Scientist: How does a nanobody grip a site where exposed hydrophobic side chains lie among lysines and arginines? That is the problem on this phosphopantetheine adenylyltransferase from a Clostridiaceae bacterium.

The target is: MDRLVYSGTFDPFTNGHLDIALRAAKLCSELIILVLNNADKKSLFSFPERLDMIREIVAEQDNIRVDSWPGLLVDYCEKNKVTAIVRGLRSESDFHYERIMAVNNQKMLPECETIFMTASPEYSYISSTMVRTVASFGGNIDHLVPARIASIVADKMKEC

The starting nanobody is: QVQLQESGGGLVQTGGSLRLSCKASGRTSSIDDMAWSRQAPGKQREFVASIEWSDGFTYYSGSVKGRFTVSRDNAKETVYLQMNDLKPEDSAVYYCAAIEFLSSEDGKKLKIYWGRGTQVTVSS

Folding the sequences together gives this model.
């Protein structure tokens, strides 16, 4: 059974993330969307909030599971017998950072590969940070995030 | 802790161009994103454009897309708004804003720093 992990902070999950997740799910028996913490603790949504939102978005996908992990990604991958980590790439700077992380992860868990997927052209400008910023200024985010969570994200930014 | 200073506003004829600047000072390392908003008399403040501080990705409101361009110069800690093909409905006070995302553990999610604004007037 090929099990892939698509990891990130997903704060919030965006249409760019959904594009990668759906494409990755076609390449494996099971995809785990894994919500990680940011070490700097700059998070808008809690782990439960992020999990709930992502589960709502992917509810109709039979081979996608959503989980969270407070520790090292490679420890999760070893425990769950993950064959590869999927990372999305939007830009050249993403690749520089992600390559370093992939090399480090491979040294720690040699049997677990890292697969890079390039963002589709129509989603390459989208990031969680852009969503938070646009929403905080009252901008329209309907094209940036999946429809099911757009109002949740907009309402959260009003609380801020 | 972050101060923003806009410049470059003024009077321009329909079809003309202006370039606004916004210089950030103070604790600028905490800035995550920069944005431009505008407010016409009697109207609510509306989003114009944003730019990610680190990666330079941009986003535009529908009313300005294709005519306005936001850019940055991180060495000068400055964000620009190039406004082309200006129309009378673009007349407003333009505000620069910076956003700092905060830890959810503190109960606050973000902090917004506002500039004082610069007037743009487009005559017919």
């Amino acid at each position: 059974m090929d099990r892939l992990v698509y990891s990130g902070t997903f704060d919030p999950f965006t249409n760019g993330h959904l594009d990668i997740a759906l494409r990755a799910a076609k390449l494996c028996s099971e995809l785990i969307i894994l919500v990680l913490n940011n070490a700097d603790k700059k998070s808008l949504f809690s782990f439960p909030e992020r999990l709930d939102m992502i589960r709502e978005i992917v509810a109709e996908q039979d081979n996608i599971r959503v989980d969270s992990w407070p520790g090292l990604l490679v420890d999760y991958c070893e425990k769950n017998k993950v064959t590869a980590i999927v990372r999305g790439l939007r830009s050249e700077s993403d690749f520089h950072y992600e390559r370093i992380m992939a090399v480090n992860n491979q040294k720690m868990l040699p049997e677990c590969e890292t697969i890079f997927m390039t963002a589709s052209p129509e989603y390459s400008y989208i990031s969680s940070t852009m969503v938070r910023t646009v929403a905080s200024f009252g901008g329209n985010i309907d094209h940036l995030v999946p429809a099911r969570i757009a109002s949740i994200v907009a309402d959260k930014m009003k609380e801020c | 802790q972050v101060q923003l200073q806009e410049s470059g506003g003024g009077l321009v004829q329909t079809g003309g161009s202006l370039r606004l600047s916004c210089k950030a000072s103070g604790r600028t390392s905490s800035i995550d994103d920069m944005a431009w908003s505008r407010q016409a008399p009697g109207k609510q403040r509306e989003f114009v454009a944003s730019i990610e501080w680190s990666d330079g990705f941009t986003y535009y409101s529908g009313s300005v897309k294709g005519r306005f361009t936001v850019s940055r110069d991180n060495a000068k800690e400055t964000v620009y708004l190039q406004m082309n093909d200006l129309k009378p409905e673009d007349s407003a006070v333009y505000y620069c804003a910076a956003i700092e995302f905060l830890s959810s553990e503190d109960g606050k999610k973000l902090k917004i720093y506002w500039g004082r604004g610069t007037q743009v007037t487009v005559s017919s």

Colleague: The structures and the changes in binding are all predicted, not measured. Numbering runs sequentially along each chain, without an antibody scheme.

Scientist: What does the nanobody replacement F101Y do?

Colleague: Phe101 in CDR3 rests against the target's Arg132. With tyrosine the design ranks far worse, and no reliable pose emerges. The added hydroxyl may lack room or a hydrogen-bond partner.

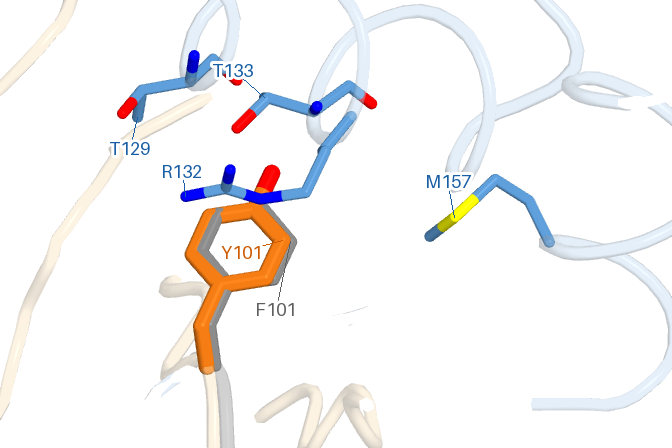
F101Y laid onto the earlier pose near target Arg132, with the old side chain gray, the new one orange and target residues blue. These views use one predicted model apiece and draw its polar contacts as dashes; the text goes by what most predictions agree on, which may be fewer bonds.

Scientist: And S104D, in the same loop?

Colleague: Ser104 hydrogen-bonds to the backbone of target Ser43. The ranking hardly moves, so serine stays. Aspartate finds no lasting contact, which suggests that the bond contributes little.

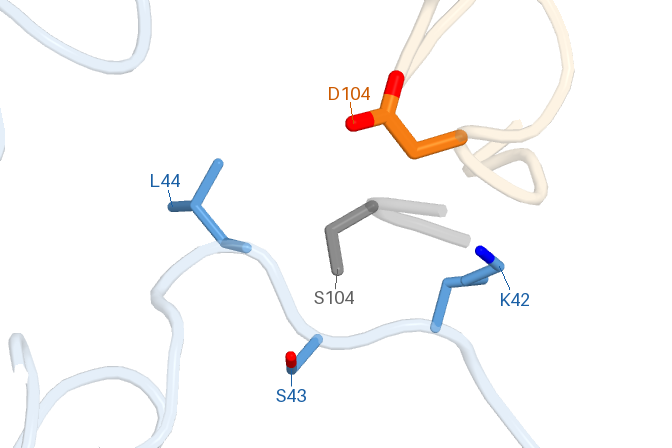
S104D beside target Lys42, Ser43 and Leu44.

Scientist: What about I112E?

Colleague: Ile112 in CDR3 lies against target Phe137. The predicted loss is large, and the complex cannot be modelled with confidence. A carboxylate probably pays heavily for shedding water beside that nonpolar ring.

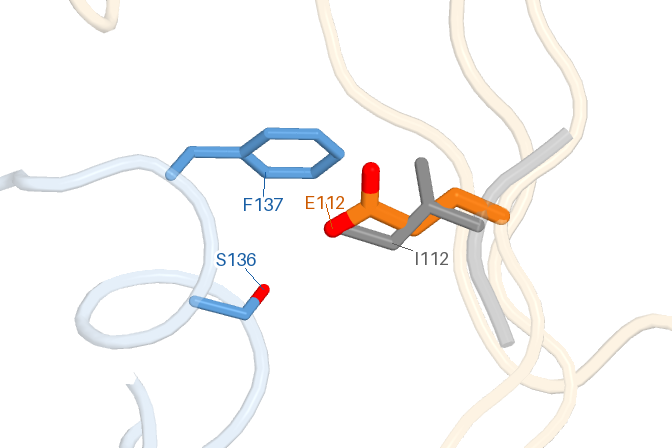
I112E near target Ser136 and Phe137.

Scientist: How does Y59Q fare in CDR2?

Colleague: Tyr59 touches the target's Tyr125, Met130, Val134 and Leu144, and hydrogen-bonds to its Asn140 backbone. Glutamine ranks far worse and leaves the pose uncertain. It can form hydrogen bonds, but presumably cannot replace the ring's broad packing surface.

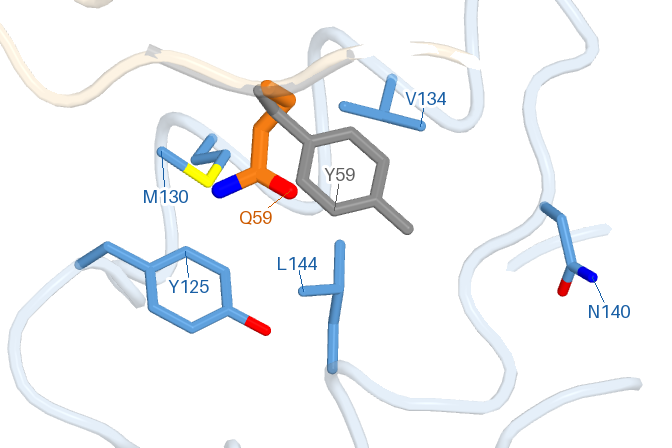
Y59Q overlaid on the earlier pose, among target Tyr125, Met130, Val134, Asn140 and Leu144.

Scientist: What happens with D33Y?

Colleague: Asp33 in CDR1 sits against target Thr133 and hydrogen-bonds to it. This step brings a large predicted loss, with no dependable pose. Tyrosine is probably too bulky so close to the target helix.

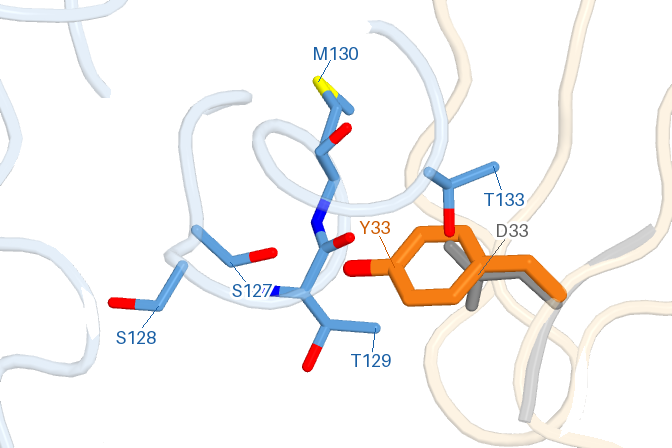
D33Y superimposed on the earlier pose near target Thr129, Met130 and Thr133.

Scientist: And T58W?

Colleague: Thr58 in CDR2 only grazes target Tyr125 and Met130. Tryptophan ranks worse, and the nanobody's placement becomes unclear. The large ring might disturb the neighbouring binder residues, Phe57 and Tyr59.

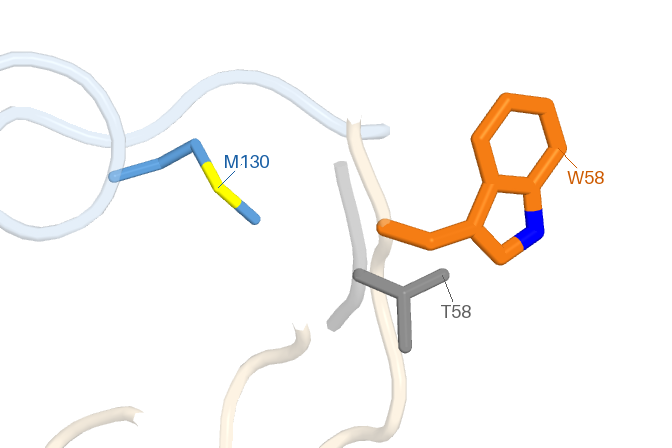
T58W beside target Met130.

Scientist: Back at position 101, what does F101L do?

Colleague: It removes the ring that meets target Arg132, and the design ranks about the same, so phenylalanine stays. Leucine still touches Arg132 and also meets target Lys42, with a backbone hydrogen bond. Aromaticity seems dispensable if a nonpolar side chain fits.

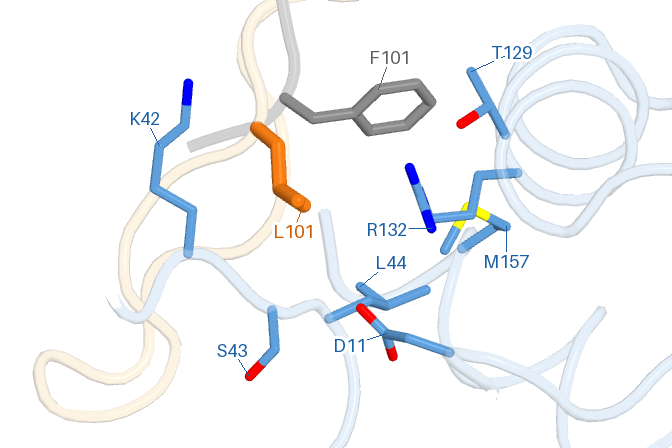
F101L with target residues including Lys42, Thr129 and Arg132.

Scientist: What comes of S30D?

Colleague: Ser30 in CDR1 has no persistent contact with the target. The result is essentially a tie, and the replacement is dropped. Aspartate finds no partner either, probably because it sits too far away.

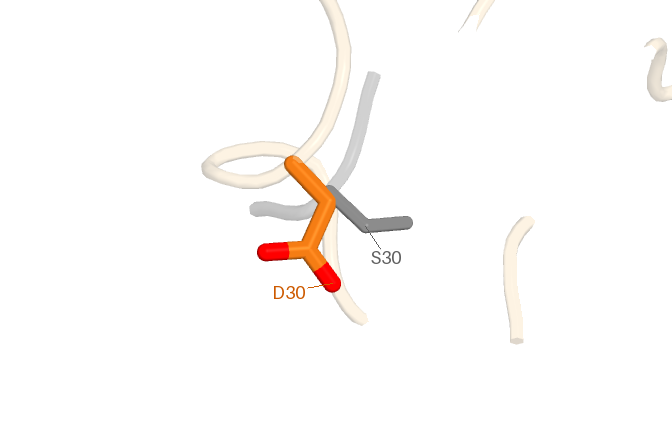
S30D, with no target residue near enough to draw.

Scientist: How about K108L?

Colleague: Lys108 in CDR3 also lacks a steady target partner. Leucine ranks better and enters the working design. It packs against target Leu44, while binder Ser103 now touches target Lys42 and hydrogen-bonds to its backbone. Meanwhile binder Lys109 lets go of target Leu44 and Cys160, and binder Leu110 leaves target Met157. The loop seems to resettle around a new hydrophobic contact, and removing a positive charge near the target's lysines may help too.

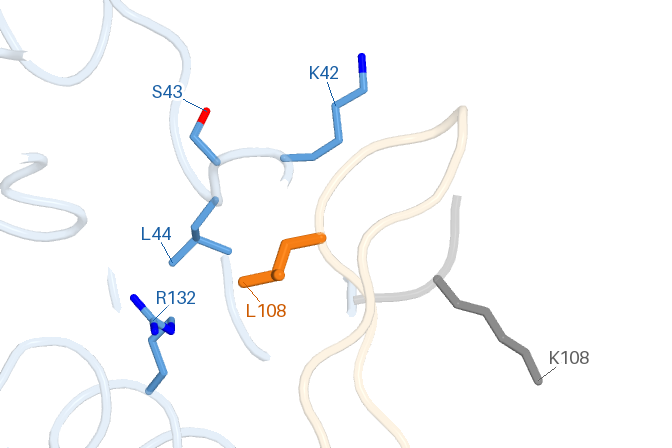
K108L near target Lys42, Ser43, Leu44 and Arg132, with the old binder laid onto the new pose.

Scientist: On that background, what does I99L do?

Colleague: Ile99 in CDR3 touches target Thr133 and Phe137. Leucine gives a predicted loss, so isoleucine stays. It touches the same residues, though binder Leu110 loses target Cys160. The local contacts do not explain the result; different branching may subtly shift the loop.

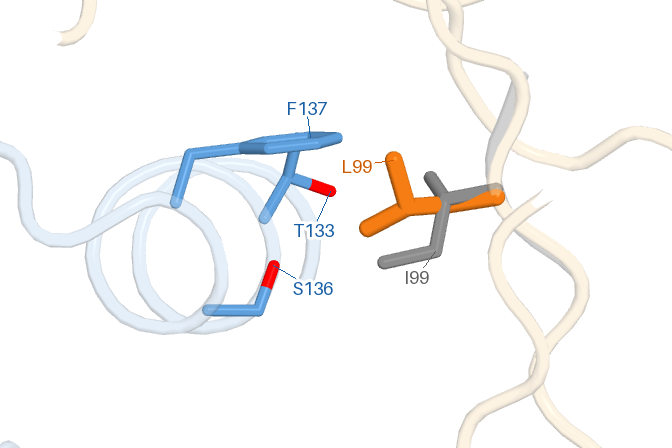
I99L beside target Thr133, Ser136 and Phe137.

Scientist: What about D33A?

Colleague: Asp33 still packs against target Thr133 and hydrogen-bonds to it. Alanine brings a predicted gain and joins Leu108 in the working design. It keeps the packing without the bond, and binder Tyr59 also loses its bond to target Asn140. Partly burying aspartate may cost more than its hydrogen bond repays. Taken with the tyrosine result, this suggests a snug spot suited to a small, uncharged residue.

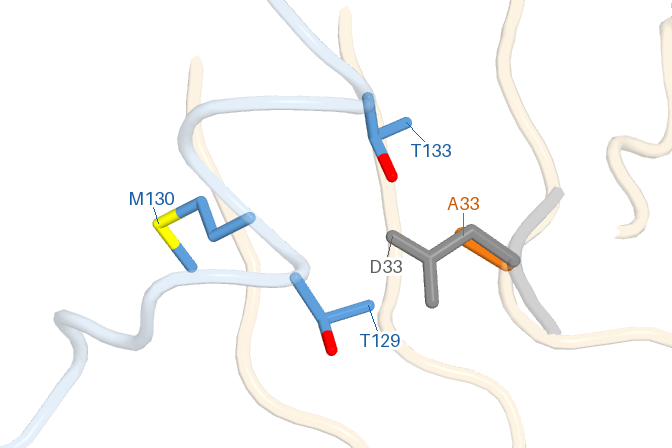
D33A near target Thr129, Met130 and Thr133.

Scientist: How does F57H compare?

Colleague: Phe57 in CDR2 lies against target Arg90, Ser91 and Tyr125. Histidine ranks about level and is not adopted. It retains only Tyr125, hinting that this is the ring's main partner.

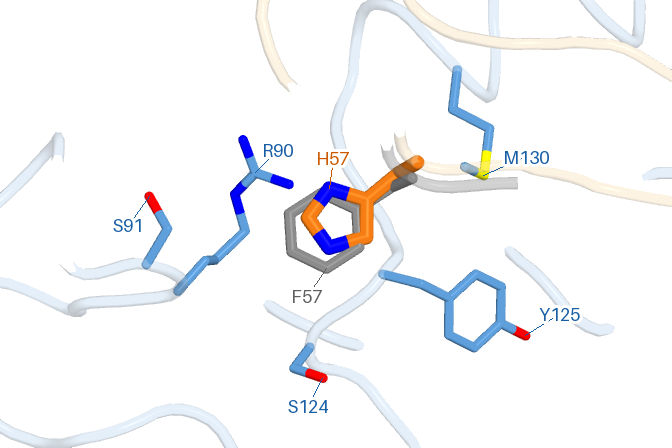
F57H with target Arg90, Ser91, Ser124 and Tyr125.

Scientist: And S103A?

Colleague: Ser103 in CDR3 touches target Lys41 and Lys42, hydrogen-bonding to the latter's backbone. There is little predicted change, so serine remains. Alanine still meets both lysines, while binder Leu108 gains packing and a backbone-to-backbone hydrogen bond with target Ser43, perhaps offsetting the missing hydroxyl.

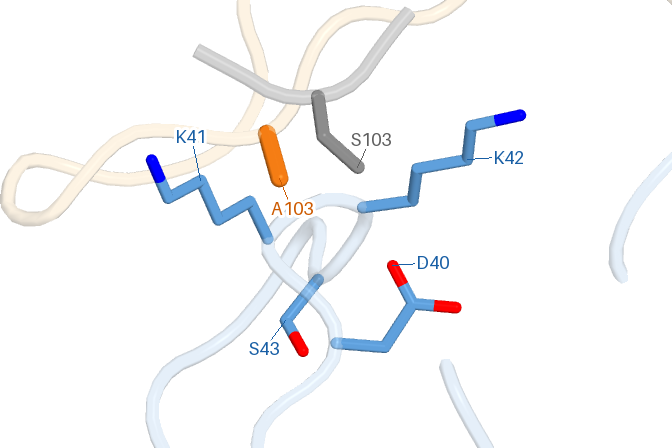
S103A beside target Lys41, Lys42 and Ser43.

Scientist: What does A35L do?

Colleague: Ala35 in CDR1 sits against target Phe137. Leucine ranks far worse, with no trustworthy pose. Binder Phe47, Ala97, Ile112 and Trp114 also border that ring, so extra bulk probably takes the space it needs.

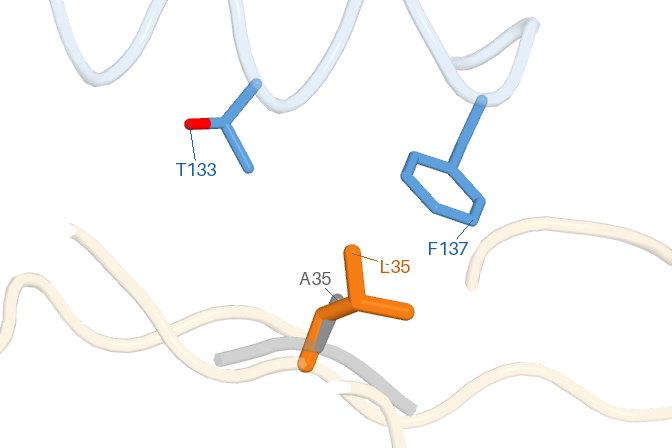
A35L near target Thr133 and Phe137.

Scientist: And D32Y, in the same loop?

Colleague: Asp32 forms a salt bridge with target Lys42 in the starting design, but now only brushes target Lys41 and Thr129. Tyrosine produces a large predicted loss and an unresolved pose. Such light contacts do not explain that, though added bulk or lost attraction to the positive patch might.

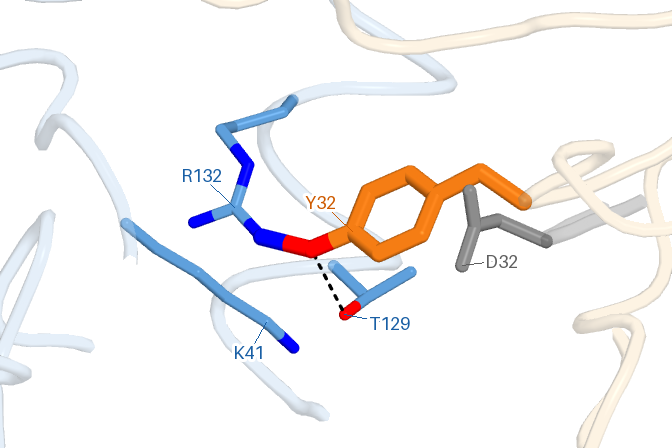
D32Y with target Lys41, Thr129 and Arg132.

Scientist: What happens with E52I?

Colleague: Glu52 in CDR2 forms a salt bridge with target Arg90 and hydrogen-bonds to target Ser127 and the Met130 backbone. Isoleucine ranks better and is carried forward. It trades those polar links for packing against target Thr129, Met130 and Thr133. A nonpolar side chain likely covers this helix with less cost in displacing water, while binder Asp55 still pairs with Arg90.

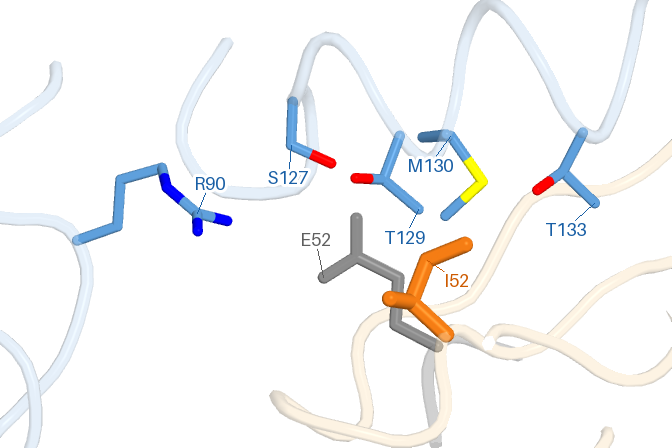
E52I among target Arg90, Ser127, Thr129, Met130 and Thr133.

Scientist: How does F101I fare?

Colleague: Phe101 still leans on target Arg132. Isoleucine ranks far worse and yields no convincing pose. Leucine's tolerance here, albeit on an earlier background, points to shape: isoleucine branches next to the backbone, which may crowd the loop.

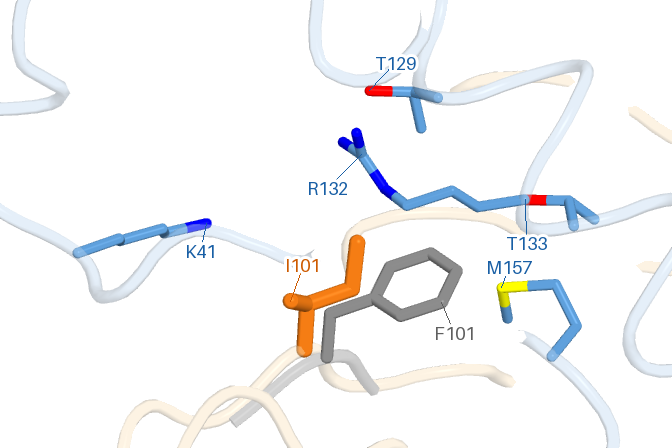
F101I near target Lys41, Thr129, Arg132 and Thr133.

Scientist: Which design ranks best overall?

Colleague: The one with D33A+E52I+K108L, which ranks far better than the start and has a confidently predicted interface.

Its sequence is: QVQLQESGGGLVQTGGSLRLSCKASGRTSSIDAMAWSRQAPGKQREFVASIIWSDGFTYYSGSVKGRFTVSRDNAKETVYLQMNDLKPEDSAVYYCAAIEFLSSEDGLKLKIYWGRGTQVTVSS

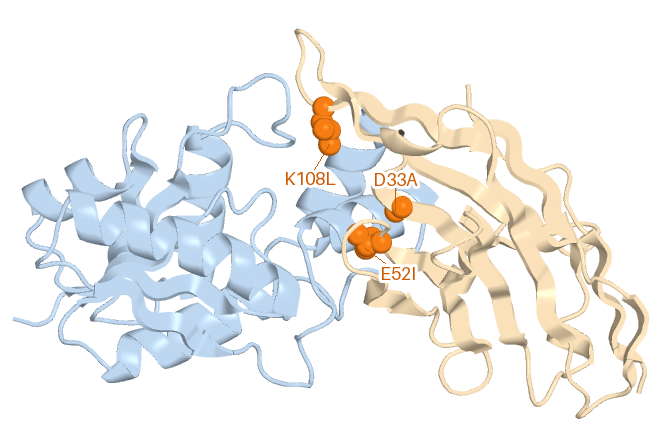
The whole final complex, target pale blue and binder pale orange, with the D33A+E52I+K108L side chains as orange spheres.

Scientist: So what does this target want from a binder?

Colleague: The predictions favor closely fitted nonpolar side chains along the target helix from Thr129 to Phe137. On the binder, that means small residues at 33 and 35, isoleucine at 52, 99 and 112, and Tyr59's broad ring, with Phe47 and Trp114 helping to enclose target Phe137. Around the edge, binder Leu108 covers target Leu44, binder Asp55 pairs with target Arg90, and position 101 accepts phenylalanine or leucine.

They disfavor bulky replacements at 32, 33, 35 and 58, glutamate at 112, glutamine at 59, leucine at 99, and tyrosine or isoleucine at 101. The side-chain hydrogen bonds at 103 and 104 appear optional, and at 33 and 52, well-fitted packing ranks above the polar contacts of an acidic residue.